Q: What surface does this minibinder cover on its target, a YfiR family protein from Sphingomonadaceae?

Target sequence: MARYFFTRSVIGLALALTLPQQTVSAQSTQLETKVKAAFLPKFAAYVNWPPGALGAADDPIRLCIIGRNNFGQNLDEAAASERIGQHVVEVSRLKSVADAGGCHIAFLGGSATESATAMLDALKGQPILTVTDARFGNDRGIVHFVLKDGRVRFHIDDALAAANNLGISARLLSLAVSVRQRGRA

Starting binder: MEELLEELRREMERYLRRYGVDPLRIALIWSAFLDELEKRGLEKLTPEEVRRIFREFMEEVKERYRRRR

Structure prediction before any mutation:
Amino acid sequence: MARYFFTRSVIGLALALTLPQQTVSAQSTQLETKVKAAFLPKFAAYVNWPPGALGAADDPIRLCIIGRNNFGQNLDEAAASERIGQHVVEVSRLKSVADAGGCHIAFLGGSATESATAMLDALKGQPILTVTDARFGNDRGIVHFVLKDGRVRFHIDDALAAANNLGISARLLSLAVSVRQRGRA
Amino acid sequence: MEELLEELRREMERYLRRYGVDPLRIALIWSAFLDELEKRGLEKLTPEEVRRIFREFMEEVKERYRRRR
Repeated sequence: MARYFFTRSVIGLALALTLPQQTVSAQSTQLETKVKAAFLPKFAAYVNWPPGALGAADDPIRLCIIGRNNFGQNLDEAAASERIGQHVVEVSRLKSVADAGGCHIAFLGGSATESATAMLDALKGQPILTVTDARFGNDRGIVHFVLKDGRVRFHIDDALAAANNLGISARLLSLAVSVRQRGRA
Repeated sequence: MEELLEELRREMERYLRRYGVDPLRIALIWSAFLDELEKRGLEKLTPEEVRRIFREFMEEVKERYRRRR
């Protein structure tokens, strides 16, 4: 018993002391952000929007950033290269979810005055694809960015999409690391 | 380096869209390229090395889509 106990403790302690410390460098965080920025404006093409939600055929799709984020110009550049039918993607940076009327995609980072949970609650039932990020908290919108094995992935809450009157394409669902399924009608 | 990566992203996007590649798949391919840079240590690479790695990466991707004829 004592020998088994010491062997486990010594091995565990020695390995912990010799493990490389994984520090997230500015370059690693920057690349992560570039990947998220490449995905974010594309999501709109994989959503079945309610009739009239996208307006006229050439009205912009509005991608709103609310609260904390680290996208910088990466998102603006990725959005500028995007076309979804005749819709261009327009990026807006908002201080409050109260200004989110007209958003189609809303990235919800939370803030000192509005938690991501409060933002999600305020937008529930509206035809808005809510996006959250494990970097800023554990609250999950319809899309929730995570790192899985050092790579940008995402979870999808299809039940929340249904509550917001949105359909999610099978193609987008197939890319999720997990899907919370919508209930039967 | 920032401008170079954006230039390469636009180039990948433009090329793969001409071949009818799904936009989400283009984002995945872009993610795979950035992973390759990260594995090599982006901070150790010159712009010329990044361009070379991109060309080699894109040759493999192009070969995959040439067979779709």

A: It covers a largely helical face, where the target's hydrophobic V35, F39, F43, Y46 and L175 lie among charged residues such as K34, K42, R151 and R171. The binder's second helix runs along it, with the first helix beside it. Every structure and binding effect described here is computed, not measured.

Q: Each round alters the parent, the best binder so far. What does R9N/E13Q do?

A: The pair is predicted to diminish binding. In the first helix, R9 hydrogen-bonds to the target's S81 and E77 backbone, while E13 forms a salt bridge with target K42. Neutral amides give up both charges, and N9 has less reach. The variant has no reliable placement, so the explanation is tentative.

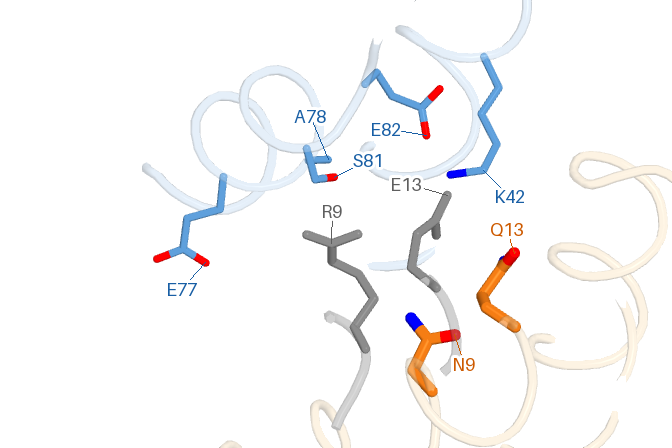
R9N/E13Q near target K42, E77 and S81, with old side chains gray, new ones orange and target residues blue. Only one of the repeated predictions is pictured each time, with dashes for its possible hydrogen bonds; a bond that most other predictions lack is treated as absent in the text.

Q: What about L24W/L34E in the second helix?

A: Binding is predicted to diminish sharply. L24 nestles among the target's F39, F43, Y46, L172 and L175, and L34 rests against target K34. Tryptophan may be too bulky, and glutamate removes a hydrophobic surface, but without a dependable model of the complex neither can be singled out.

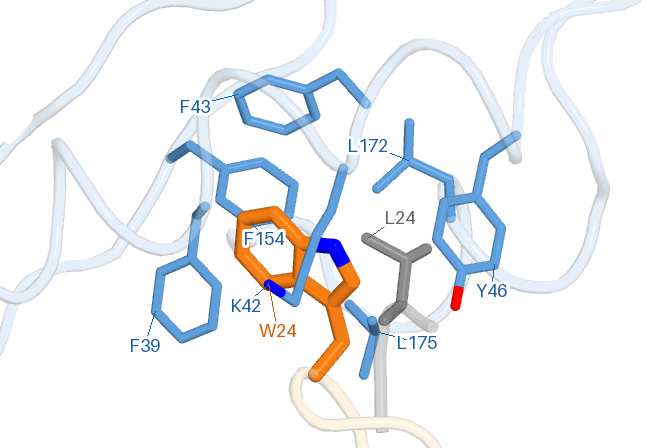
L24W among target F39, F43, Y46 and L175.

Q: And R10K/E13N?

A: These replacements are predicted to diminish binding greatly, leaving the binder's position uncertain. R10 has no lasting contact with the target, and lysine keeps its charge. Asparagine cannot keep E13's salt bridge to target K42, which may contribute to the loss.

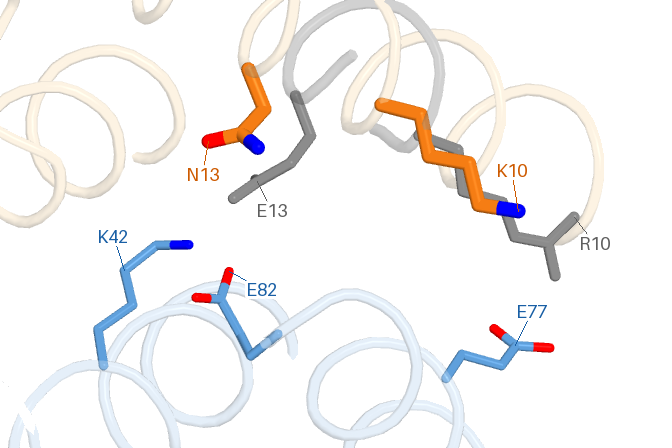
R10K/E13N with target K42, E77 and E82.

Q: How does L28M/E38Y fare?

A: It is predicted to diminish binding substantially. L28 lies against the target's F39 and L175, and E38 hydrogen-bonds to target S28. A flexible methionine or a large aromatic ring could disturb that fit, though no trustworthy arrangement emerges to show how.

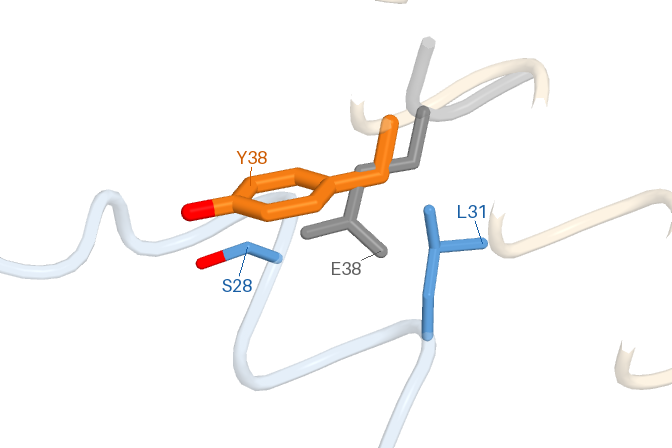
E38Y beside target S28 and L31.

Q: What happens with A27I?

A: This one replacement is predicted to boost binding greatly, and the variant becomes the parent. Isoleucine touches the same target residues as alanine, A38, F39 and K42, and its larger hydrophobic side chain probably fills that space better. Binder L24 now also meets target K42, and binder L34 meets target L31. The first helix loses some contacts, including E2's hydrogen bond to target Q30, and E6 no longer sits near the like charge of target E77.

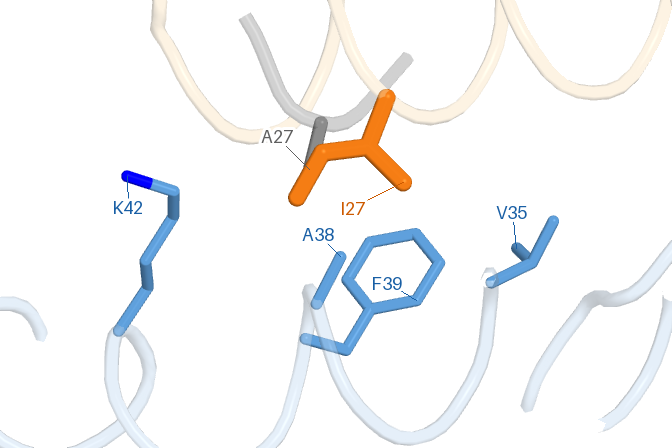
A27I with target V35, A38, F39 and K42.

Q: What does K44R/E60R do to that parent?

A: It is predicted to boost binding, and both replacements carry forward. Position 44 is in a loop and position 60 in the third helix. Neither touches the target consistently before or after, so the contacts do not explain the gain.

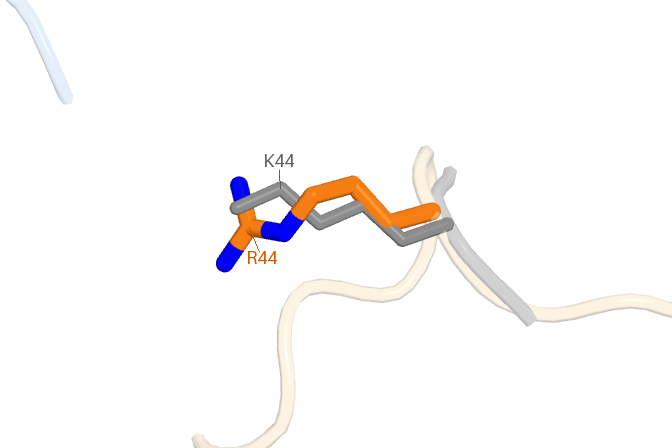
K44R, with no target residue close enough to be drawn.

Q: How about S31L/L34H/L42I?

A: Together they are predicted to diminish binding markedly. Binder S31 touches target V35 and hydrogen-bonds to the backbone of target V152. Leucine adds hydrophobic contact but gives up that bond, possibly a poor trade. H34 still meets target L31, whereas I42 loses the leucine's contact with target Q27. The salt bridge from binder D22 to target R171 also disappears, so the cost may be shared.

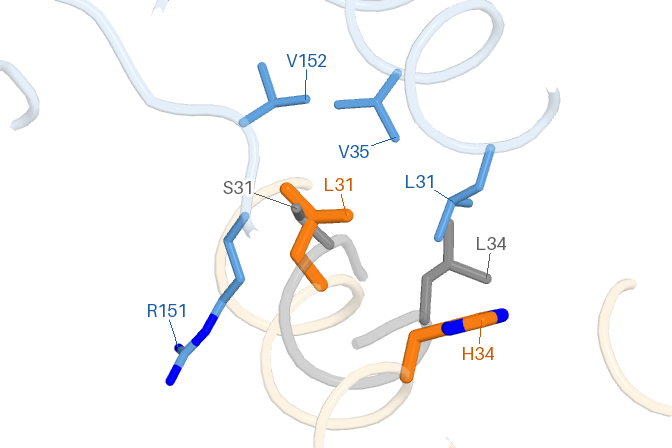
S31L/L34H near target L31, V35, R151 and V152.

Q: And L24R on its own?

A: Arginine here is predicted to diminish binding severely, and the binder has no convincing placement. The parent's leucine sits in a pocket formed by the target's F39, K42, F43, Y46 and L175. A long, positively charged side chain is probably hard to bury in such hydrophobic surroundings, especially beside a lysine.

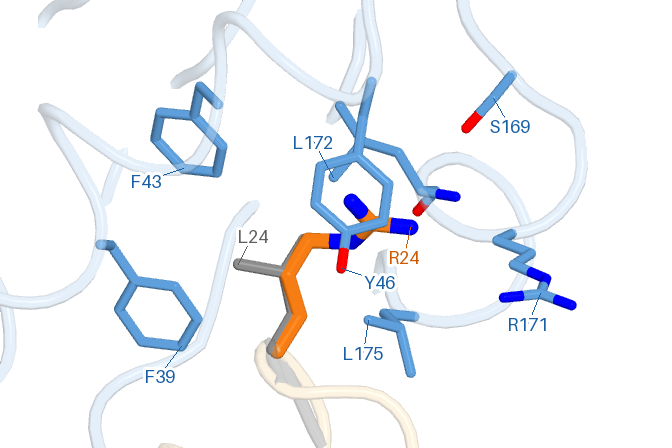
L24R, laid onto the earlier design's pose, among target F39, F43, Y46 and L175.

Q: What comes of L24I/L28A?

A: Predicted binding is essentially unchanged, and the parent stays. I24 keeps the contacts with target F39, F43, Y46 and L175, while A28 only grazes the F39 and L175 that its leucine leaned on. Binder P23 picks up target K42, and binder R25 gains a hydrogen bond to target S174, which may offset the lost packing.

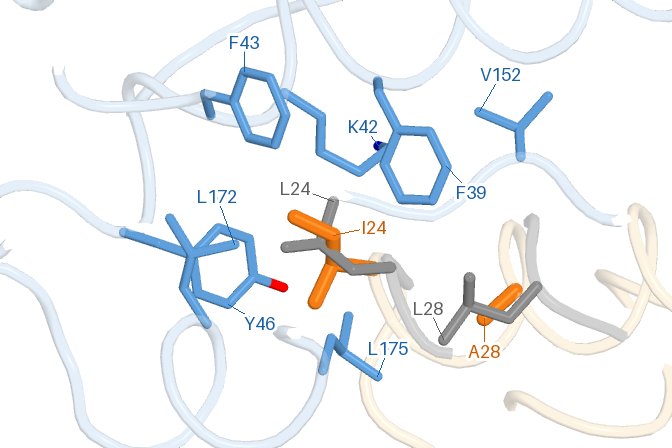
L24I/L28A with target F39, F43, Y46 and L175.

Q: What is the effect of R18A/I29Y/E38L?

A: The trio is predicted to boost binding and gives the new parent. Positions 18 and 29, in the first and second helices, make no persistent target contact in either form. L38 touches the target's S28 and L31, as the parent's glutamate does. A hydrophobic side chain plausibly suits that neighboring leucine better, but its contribution cannot be separated from the other two.

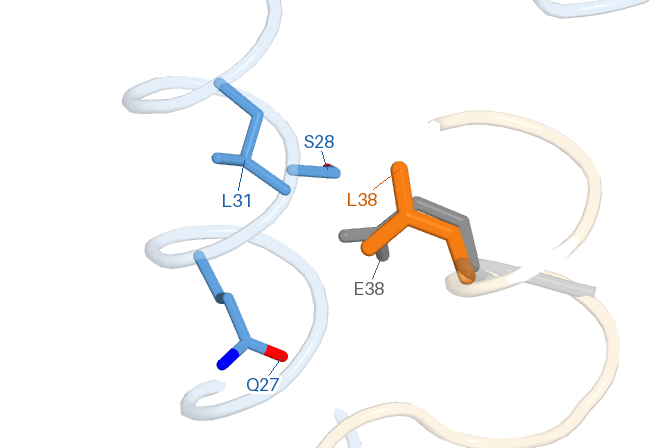
E38L beside target Q27, S28 and L31.

Q: What about R17K/L24W/D35M?

A: This combination is predicted to diminish binding heavily, with no reliable docked structure. K17 keeps a positive charge at a position near target K42, and methionine replaces an aspartate lying against the target's G150 and R151. Tryptophan at 24 again accompanies a large loss, which suggests crowding in the pocket, though it never appears alone.

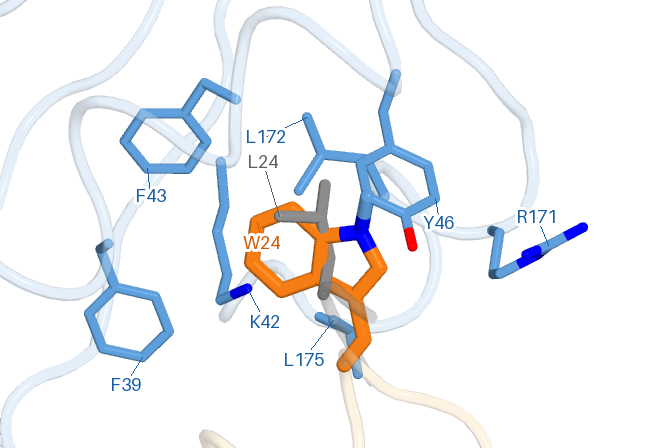
L24W with target F39, K42, F43, Y46 and L175.

Q: And I27L/E43Q?

A: Binding is predicted to hold level, so neither is kept. Leucine meets the target's A38, F39 and K42 just as isoleucine does, suggesting that either aliphatic shape serves. Binder position 43, in a loop, only brushes the target around V24 and Q27 with either side chain.

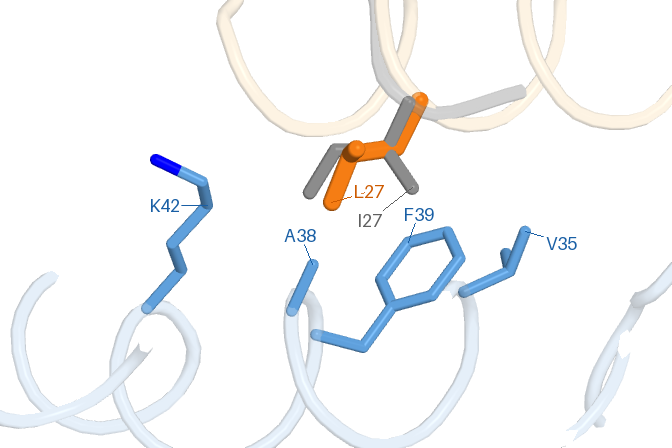
I27L with target V35, A38, F39 and K42.

Q: What does E2Y/D22Y/L34I do?

A: The set is predicted to diminish binding considerably. Y2 gives up the salt bridge to target K34. In the loop before the second helix, D22 hydrogen-bonds to target Y46 and pairs with target R171. Y22 loses both interactions, though it packs there and forms hydrogen bonds to the target's S174 and R171 backbone. I34 still touches target L31. Losing two charge pairs may outweigh the new contacts.

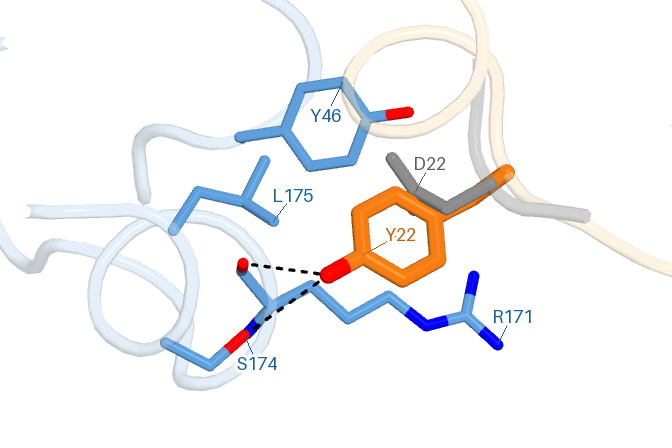
D22Y near target Y46, R171, S174 and L175.

Q: How does L24I/L28A/E43A compare with the parent?

A: No appreciable change in binding is predicted, and the parent remains. As before, I24 occupies the pocket, A28 has little contact, and binder R25 reaches target S174. A43 merely skims target Q27, consistent with this loop position contributing little.

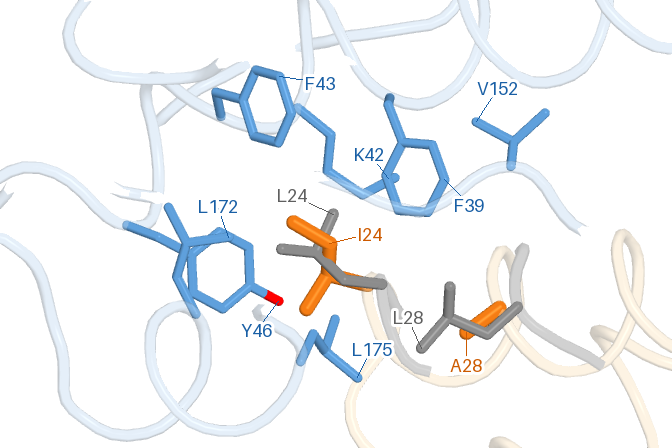
L24I/L28A among target F39, F43, Y46 and L175.

Q: What about E13Y/P23K/S31D?

A: These are predicted to diminish binding steeply. In this parent, E13 and P23 hardly touch target K42, and their replacements make little or no target contact. D31 keeps the hydrogen bond to the target's V152 backbone and adds contact with R151, while binder D35 loses target G150. A charge against target V35 may be costly, as may losing proline at the start of the helix, but the contacts do not settle it.

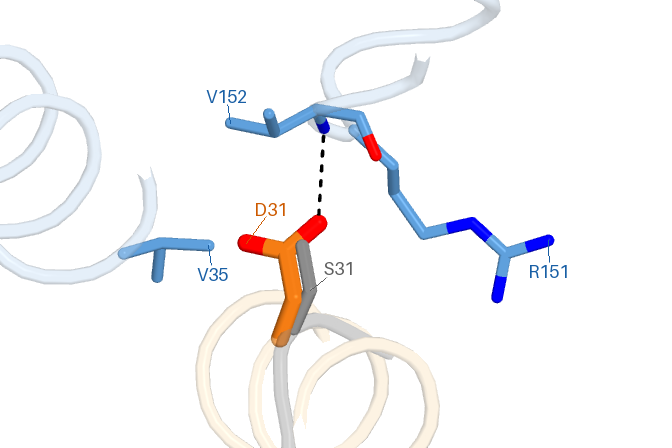
S31D with target V35, R151 and V152.

Q: And L24I/D35A?

A: The pair is predicted to leave binding about where it is, and is not carried forward. I24 stays in the pocket, losing target K42 but reaching F154 and L172. A35 keeps target G150 and loses R151, so the aspartate seems dispensable in this combination.

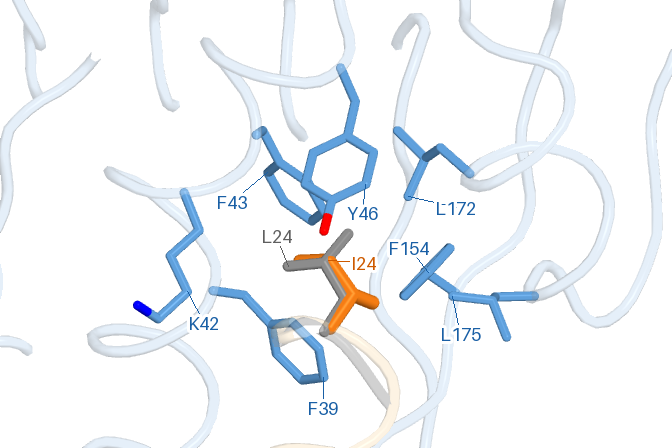
L24I among target F39, F43, Y46, F154, L172 and L175.

Q: What happens with E2W/I27F?

A: The two are predicted to diminish binding drastically, and the complex cannot be modelled with confidence. Tryptophan cannot keep E2's salt bridge to target K34. Phenylalanine may overfill the space by the target's A38, F39 and K42 that accepts isoleucine or leucine. Either could be responsible.

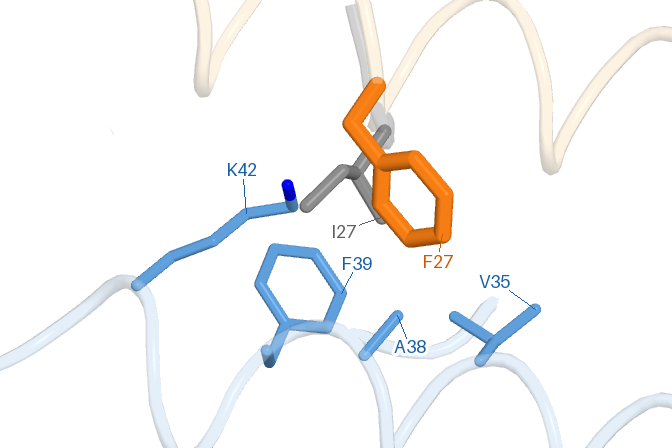
I27F with target V35, A38, F39 and K42.

Q: Which design is best overall?

A: The one carrying R18A/A27I/I29Y/E38L/K44R/E60R. It is predicted to bind far better than the starting binder, and its interface is modelled with confidence.

Final binder: MEELLEELRREMERYLRAYGVDPLRIILYWSAFLDELLKRGLERLTPEEVRRIFREFMERVKERYRRRR

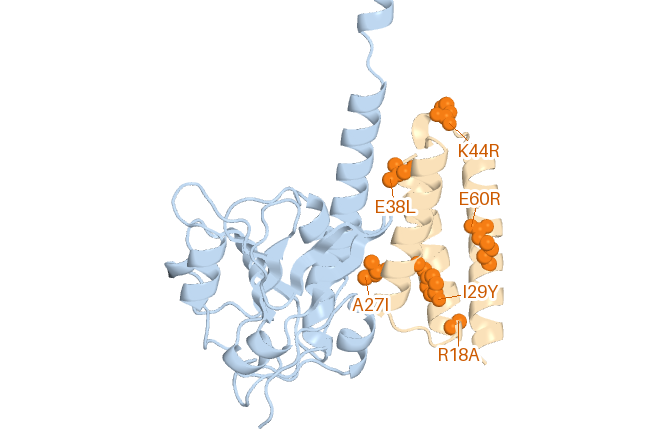
The whole final complex, with the target pale blue, the binder pale orange and side chains that differ from the start as orange spheres.

Q: What does this target want from a binder?

A: The predictions favor medium-sized aliphatic side chains on the second helix. Leucine or isoleucine suits binder position 24, in the pocket around target F39, F43, Y46 and L175, and position 27, against target A38, F39 and K42. Enlarging alanine at 27 is the one gain traceable to a single replacement. Leucines at binder positions 34 and 38 cover target L31, while positions 28, 35 and 43 tolerate alanine, at least alongside I24.

Around that core, the predictions favor keeping binder S31 for its hydrogen bond to the target's V152 backbone, and the acidic E2 and D22 opposite target K34 and R171, although these change only in combinations. The clearest thing to avoid is arginine at 24. Large aromatics at 24 or 27 also look unfavorable, with less certainty because other replacements accompany them.